The target is an acetyltransferase from Micrococcales, possibly a single domain of it.

Target sequence: MSDDLQIRALHDEGEYPQLMRVWRSAVDATHDFLTEQHRAEIEQNLSDVYLPAVKVVVAERRGRLIGFAGTDSKKLEMLFVDAEYRGGGIGSTLLDHVMAAHGVTSVDVNAHNEQAVGFYRRAGFTVTGRSATDDDGRPYPLLHMTVEKQSRPPTDPSNRGSDLDRPAGASQETR

Starting minibinder: QSSESAIRARRERLRELMEYFMEMYEKFMKKRKRRGGGDDDEDDALFIMAQIMQLLRFIYRKLRAKLQ

In silico complex, binder last:
Amino acid sequence: MSDDLQIRALHDEGEYPQLMRVWRSAVDATHDFLTEQHRAEIEQNLSDVYLPAVKVVVAERRGRLIGFAGTDSKKLEMLFVDAEYRGGGIGSTLLDHVMAAHGVTSVDVNAHNEQAVGFYRRAGFTVTGRSATDDDGRPYPLLHMTVEKQSRPPTDPSNRGSDLDRPAGASQETR
Amino acid sequence: QSSESAIRARRERLRELMEYFMEMYEKFMKKRKRRGGGDDDEDDALFIMAQIMQLLRFIYRKLRAKLQ
Repeated sequence: MSDDLQIRALHDEGEYPQLMRVWRSAVDATHDFLTEQHRAEIEQNLSDVYLPAVKVVVAERRGRLIGFAGTDSKKLEMLFVDAEYRGGGIGSTLLDHVMAAHGVTSVDVNAHNEQAVGFYRRAGFTVTGRSATDDDGRPYPLLHMTVEKQSRPPTDPSNRGSDLDRPAGASQETR
Repeated sequence: QSSESAIRARRERLRELMEYFMEMYEKFMKKRKRRGGGDDDEDDALFIMAQIMQLLRFIYRKLRAKLQ
């Protein structure tokens, strides 16, 4: 098996079980926020509704999926990395890939989540809009963030990740 | 008709989950604020919470579109 990280499209729904394992690994960082019943319910909806509605790109190493991103048109809709592989830039690599190869230029982030906003700002996104309520008129503040479309794949991936995706042990002085 | 009822039931359960998650998020932020900030593990948790919230919202909106 190759030791190198490879970014590719999801083959087919036969790979959904590996995505569920990555998803569960990632959500373990939220400790007991979600009960097992909640997790099972989310997984059902992820399989039945979400994954069929988006384009999925995966990060693979040694034949194992360790991260994935979901996109709809030009919008990033999800990004998850296996907890054991966070801090190695995999999230930033997935994001750079979908920006360069799939033309992703926007993401919606909960306005109160500074860590997620910071992650996307380091990747070049800026706030270009806001909404205060969801489709039912209830408070759900979002920042609409956009970035200029890249004309070619990145040749030197930047350390634009969140605390989850920072290079292990490296300090960042200049880019 | 019964398909619409099932979709509405799924949306309601998702709404309850989104509200539950927001309450947990607020508790987490209050605990973090009382300590004067957080550490890397808490920052990781907050990023993952943002991804879960986006996922739930996407599903919620997709199910609404099926009712229209």

Every structure and binding outcome here is a computer prediction rather than a measurement.

## Candidate 1: position 58

Swapping the binder's phenylalanine 58 to methionine leaves the complex's predicted stability about the same. On the second helix, Phe58 lies against the target's Tyr50, Ala53, Val54, Asp72 and Glu77. Methionine reaches only Tyr50 and Glu77, but a flexible hydrophobic chain apparently suffices. The starting design remains the baseline.

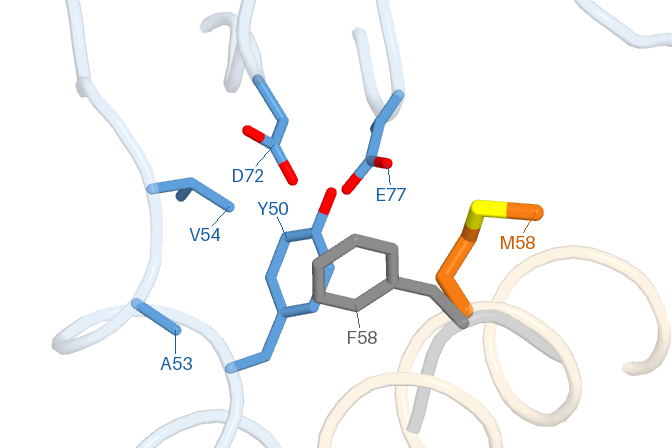
Phenylalanine 58 (gray) to methionine (orange), with target residues including Tyr50 and Glu77 in blue. The close-ups each come from a single predicted structure, whose polar contacts are dashed; only those that persist from model to model count as bonds in the text.

## Candidate 2: position 25

Tyrosine 25 to phenylalanine, on the first helix, is predicted to stabilize the complex. Both rings rest on the target's His112, but phenylalanine lacks the hydroxyl for tyrosine's hydrogen bond to that residue's backbone. The bond may not have repaid the cost of stripping water from the hydroxyl. This becomes the baseline.

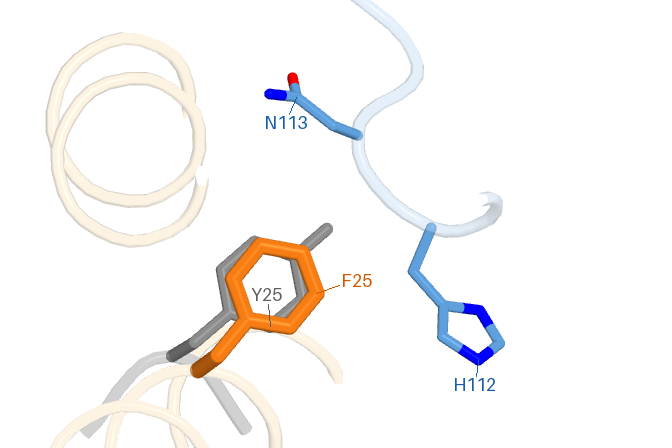
Tyrosine 25 to phenylalanine, beside target His112 and Asn113.

## Candidate 3: position 48

The model predicts that isoleucine 48 to alanine destabilizes the complex. From the second helix, Ile48 covers the target's Val27, Thr30 and Phe33, whereas alanine reaches only Val27. A methyl group probably leaves this largely nonpolar patch underfilled, and Ile48 stays.

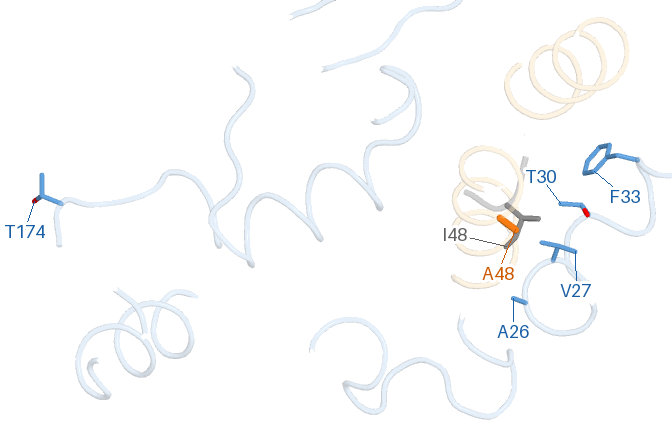
Isoleucine 48 to alanine, near target Val27, Thr30 and Phe33.

## Candidate 4: position 53

With methionine 53 to serine, predicted stability hardly moves. This second-helix position trades packing against the target's Tyr140 for a hydrogen bond to it. Tyrosine offers both a ring and a hydroxyl, which may be why either partner works. The baseline holds.

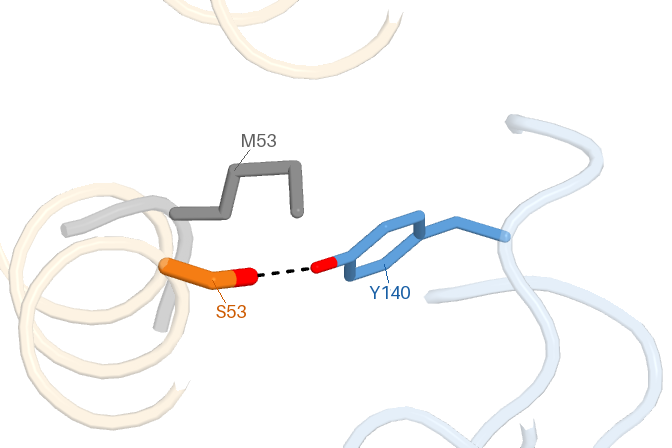
Methionine 53 to serine, next to target Tyr140.

## Candidate 5: positions 19, 45 and 46

Together, glutamate 19 to alanine, alanine 45 to lysine and leucine 46 to isoleucine are predicted to destabilize the complex. On the first helix, Ala19 gives up a salt bridge to the target's Arg138. On the second, Lys45 gains one to the target's Asp32 and touches its Ala29, while Ile46 only grazes its His112. The lost bridge is a plausible cause, but the swaps cannot be separated here, and none is kept.

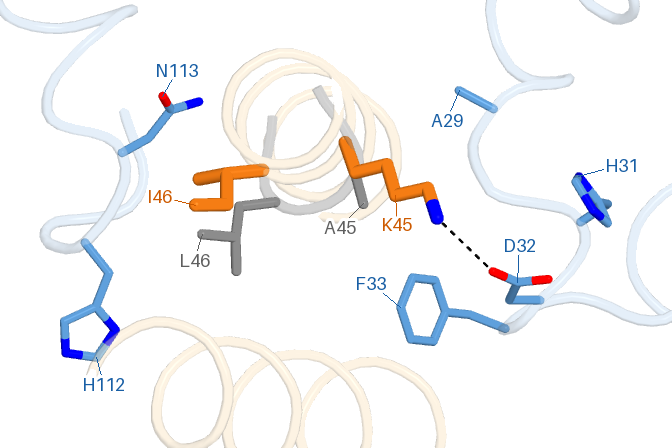
Alanine 45 to lysine and leucine 46 to isoleucine, near target Ala29, Asp32 and His112.

## Candidate 6: positions 44, 48 and 53

Aspartate 44 to tyrosine, isoleucine 48 to threonine and methionine 53 to phenylalanine have little net effect on predicted stability. Unlike the loosely engaged aspartate, Tyr44 nestles against the target's Ala26, Ala29, Ala83 and Arg86, and hydrogen-bonds to the backbone of Val81 and Ala83. Thr48 leaves the target's Val27 and Phe33 for Ala26 and Phe80 while keeping Thr30, and Phe53 stays on its Tyr140. Gains and losses may cancel, and the baseline is unchanged.

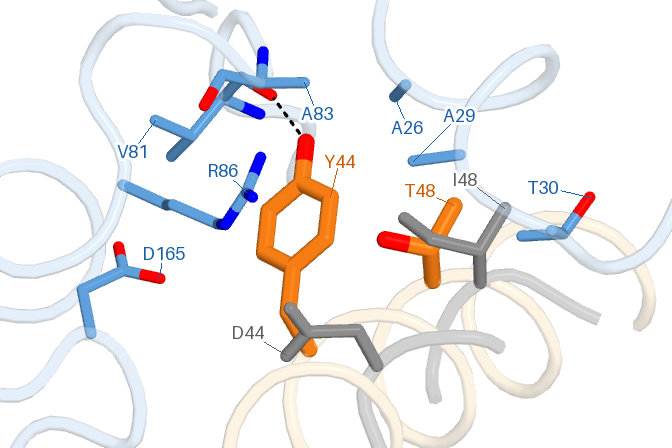
Aspartate 44 to tyrosine and isoleucine 48 to threonine, near target Ala26, Thr30 and Arg86, with the old binder overlaid on the new pose.

## Candidate 7: position 61

Arginine 61 to lysine is predicted neither to stabilize nor to destabilize the complex. Late in the second helix, Arg61 forms a salt bridge with the target's Asp135, which the shorter lysine scarcely reaches. That pairing seems dispensable, though the baseline retains it.

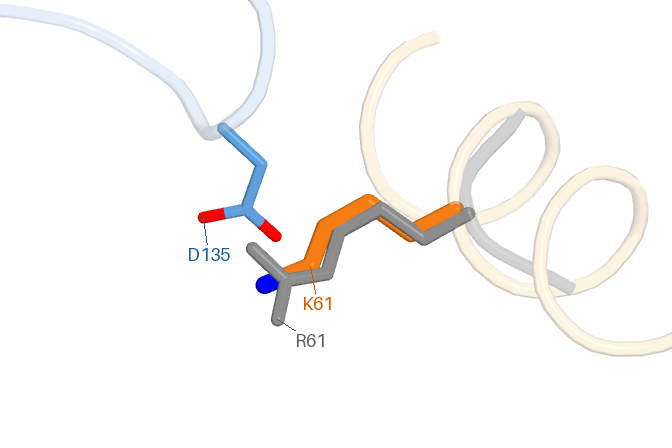
Arginine 61 to lysine, by target Asp135.

## Candidate 8: positions 54, 59 and 62

Combining glutamine 54 to tyrosine, isoleucine 59 to valine and lysine 62 to arginine leaves predicted stability level. Tyr54 packs against the target's Glu77 and Asp108, hydrogen-bonding to Glu77 where glutamine bonded to the Asp108 backbone. The smaller Val59 keeps isoleucine's target partners, Asn45, Val49 and Tyr50. Arg62 loses the salt bridge to the target's Asp72 but adds contact with Val49. None is carried forward.

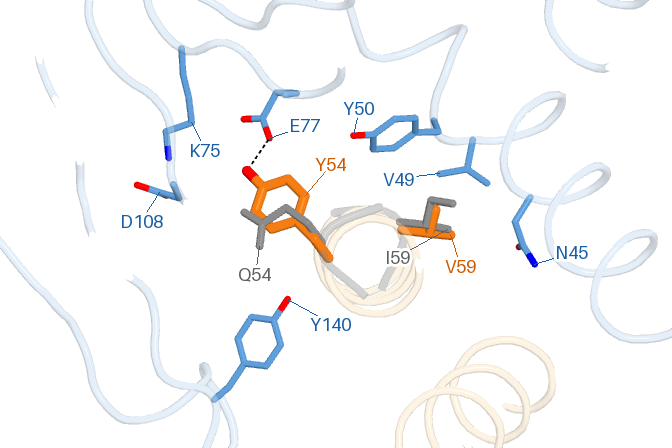
Glutamine 54 to tyrosine and isoleucine 59 to valine, near target Val49, Tyr50, Glu77 and Asp108.

## Candidate 9: position 25

For phenylalanine 25 to glutamine, the prediction is essentially unchanged. The ring's contact with the target's His112 gives way to amide hydrogen bonds with Asn110 and Asn113. A polar group can evidently serve here, perhaps when it finds suitable partners. Phe25 remains.

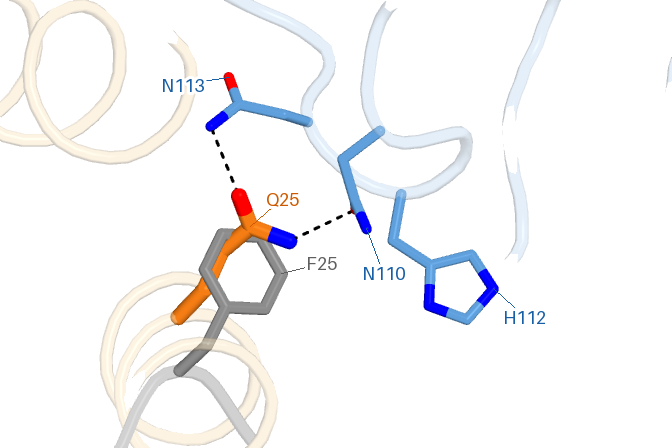
Phenylalanine 25 to glutamine, among target Asn110, His112 and Asn113.

## Candidate 10: position 14

Leucine 14 to glutamine makes no clear difference to predicted stability. From the first helix, leucine only brushes the target's Asn45, while glutamine hydrogen-bonds to it. Water may satisfy these amides just as well, and the swap is not kept.

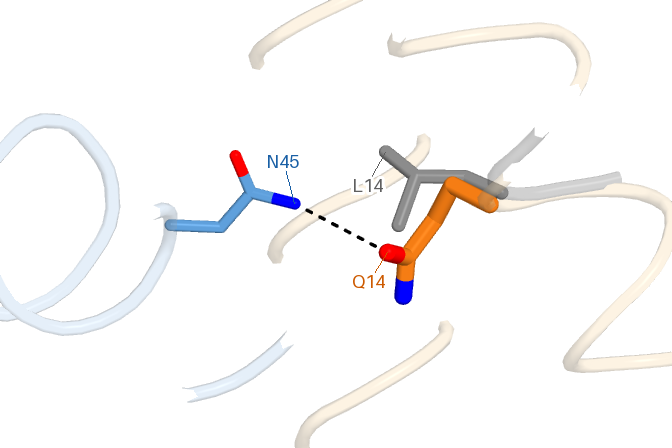
Leucine 14 to glutamine, beside target Asn45.

## Candidate 11: positions 17, 48 and 62

Leucine 17 to phenylalanine, isoleucine 48 to leucine and lysine 62 to tyrosine jointly destabilize the predicted complex. Phe17 extends its reach from the target's His38 to Leu34 and Ile42 as well. However, Leu48 slips off the target's Val27 and Phe33 toward Ala26, and Tyr62 exchanges Ala53 and the Asp72 salt bridge for Val49. The binder's Tyr20 also loses its hydrogen bond to the backbone of target Phe33. No single swap can be blamed, and the baseline stands.

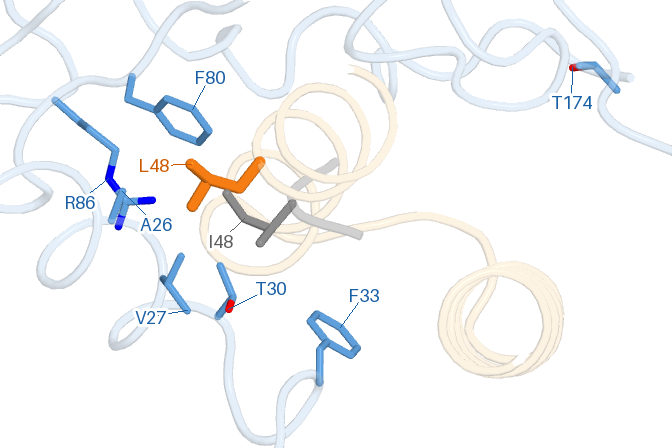
Isoleucine 48 to leucine, near target Ala26, Val27, Thr30 and Phe33.

## Candidate 12: position 32

Predicted stability is indifferent to arginine 32 to lysine. Toward the end of the first helix, arginine pairs with the target's Glu114, whereas lysine makes only glancing contact. This outlying salt bridge probably contributes little. Arg32 stays.

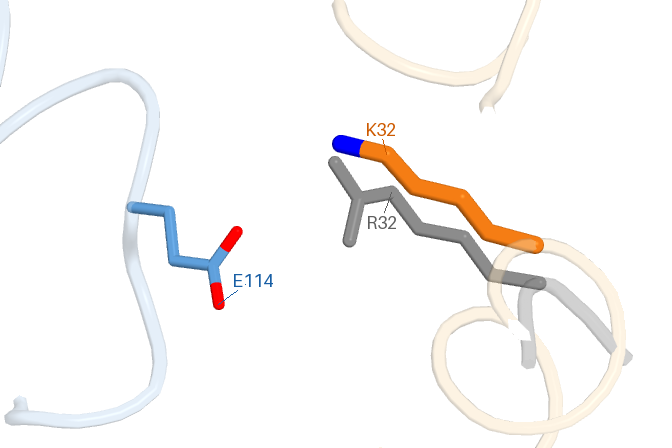
Arginine 32 to lysine, by target Glu114.

## Candidate 13: position 15

After arginine 15 to lysine, the complex is predicted to be about as stable as before. On the first helix, Arg15 bridges to the target's Asp134 and Asp136 but sits close to the like-charged Arg138. Lysine keeps only the Asp136 bridge, so reduced repulsion may offset reduced attraction. The baseline holds.

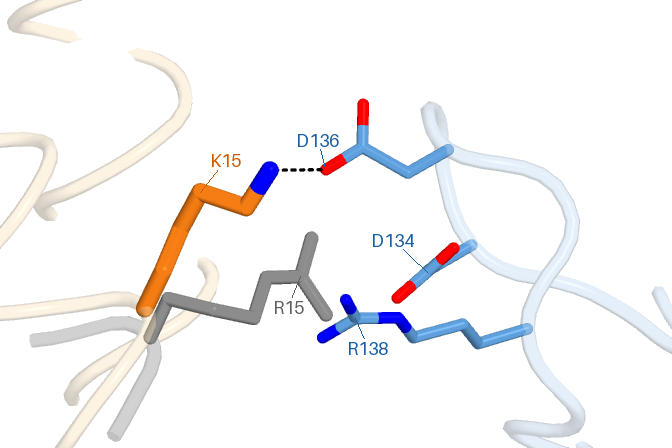
Arginine 15 to lysine, with target Asp134, Asp136 and Arg138.

## Candidate 14: position 20

Changing tyrosine 20 to lysine is predicted to destabilize the complex. Both touch the target's His38, but only tyrosine hydrogen-bonds to the backbone of its Phe33. The neighboring binder residue Phe21 also comes away from the target's His38 and Ile42. A rigid ring presenting a hydroxyl seems to suit this spot better than a flexible, charged chain, and Tyr20 remains.

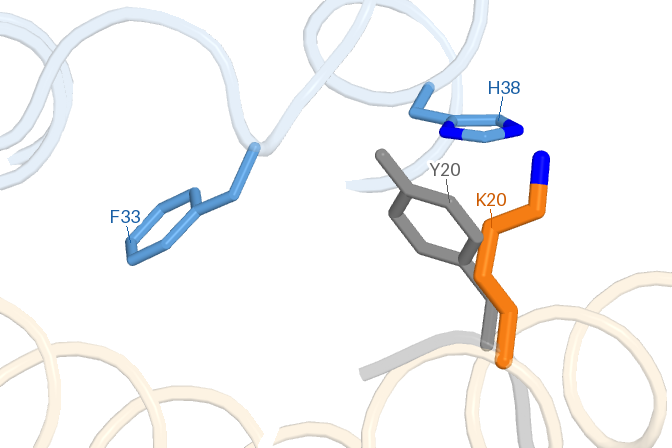
Tyrosine 20 to lysine, beside target Phe33 and His38.

## Candidate 15: positions 24, 47 and 49

As a set, methionine 24 to glutamate, phenylalanine 47 to histidine and methionine 49 to leucine are predicted to stabilize the complex. Glu24 lies against the target's Phe33, where methionine had no consistent contact. His47 replaces packing on the target's Gln115 and Ala116 with a hydrogen bond to Asn113. Leu49 preserves methionine's contact with Phe33, and the binder's Phe28 now joins it. Fuller coverage of that target ring and the new bond may both help, but no swap is isolated. All three enter the baseline.

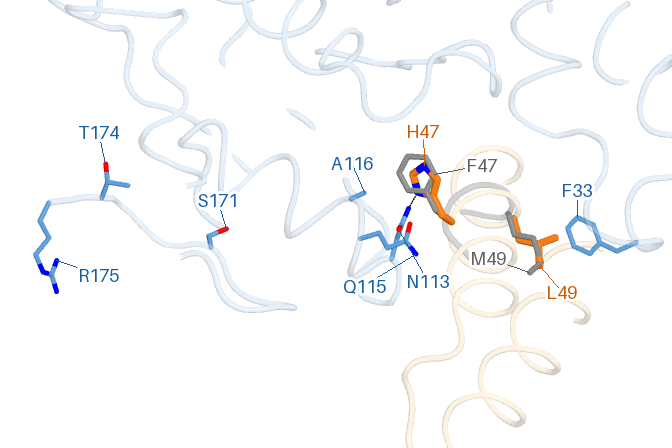
Phenylalanine 47 to histidine and methionine 49 to leucine, near target Phe33, Asn113 and Gln115.

## Candidate 16: position 28

Phenylalanine 28 to leucine has a neutral effect on predicted stability. Leucine loses the ring's contact with the target's Phe33, suggesting that this contact is not what drove the preceding gain. The baseline keeps Phe28.

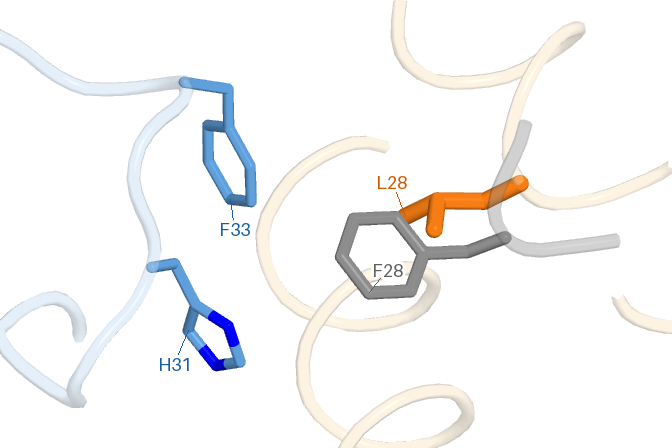
Phenylalanine 28 to leucine, near target His31 and Phe33.

## Candidate 17: positions 5, 18 and 46

Serine 5 to glutamate, methionine 18 to arginine and leucine 46 to isoleucine leave predicted stability much as it was. None of the original residues engages the target consistently, and neither does Glu5. Arg18 adds a salt bridge to the target's Asp136, and Ile46 skims its His112 and Asn113. Other binder arginines already serve Asp136, so another may be redundant. The set is dropped.

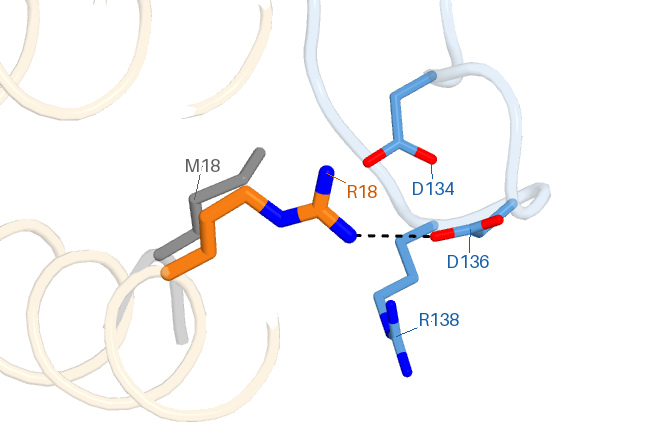
Methionine 18 to arginine, with target Asp134, Asp136 and Arg138.

## Candidate 18: position 46

Alone, leucine 46 to isoleucine does not noticeably shift predicted stability. Leucine has no lasting target contact, and isoleucine again just grazes the target's His112 and Asn113. Although the baseline has since changed, this hints that the other swaps caused candidate 5's setback. Leu46 stays.

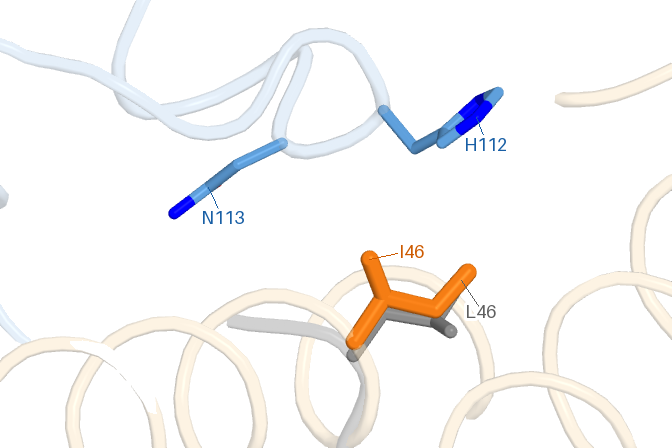
Leucine 46 to isoleucine, beside target His112 and Asn113.

## The final design

Candidate 15 is the best overall, with a confidently modelled interface and greater predicted stability than the start. It carries Glu24, Phe25, His47 and Leu49.

Final sequence: QSSESAIRARRERLRELMEYFMEEFEKFMKKRKRRGGGDDDEDDALHILAQIMQLLRFIYRKLRAKLQ

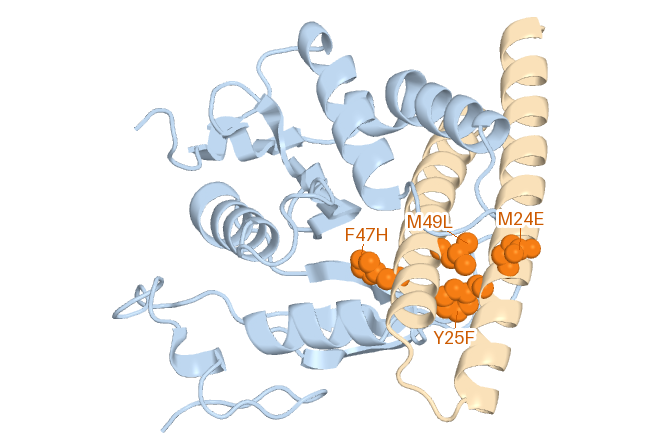
The final complex, with the target pale blue, the binder pale orange and side chains that differ from the start as orange spheres.

## What this target wants

The predictions favor covering the target's Val27 to His38 stretch. Binder position 48 does better with isoleucine than with alanine, and position 20 with a tyrosine bonded to the target's Phe33 backbone than with lysine. Glu24 and Leu49 on that same target ring, with His47 bonded to target Asn113, are favored as a group. At binder position 25, phenylalanine beats tyrosine, and glutamine does about as well as phenylalanine.

Along the second helix, the models place hydrophobic residues at 55, 58 and 59 against the target's Tyr50, with methionine acceptable at 58. Position 53 can meet the target's Tyr140 through either packing or a hydrogen bond.

Positive side chains complement the target's Asp134 to Asp136 loop, but arginine to lysine at 15 or 61 costs little in the predictions, and extra salt bridges bring no evident gain. The predictions argue against cutting position 48 down to alanine or putting lysine at 20. More tentatively, they caution against removing the pairing of binder Glu19 with target Arg138.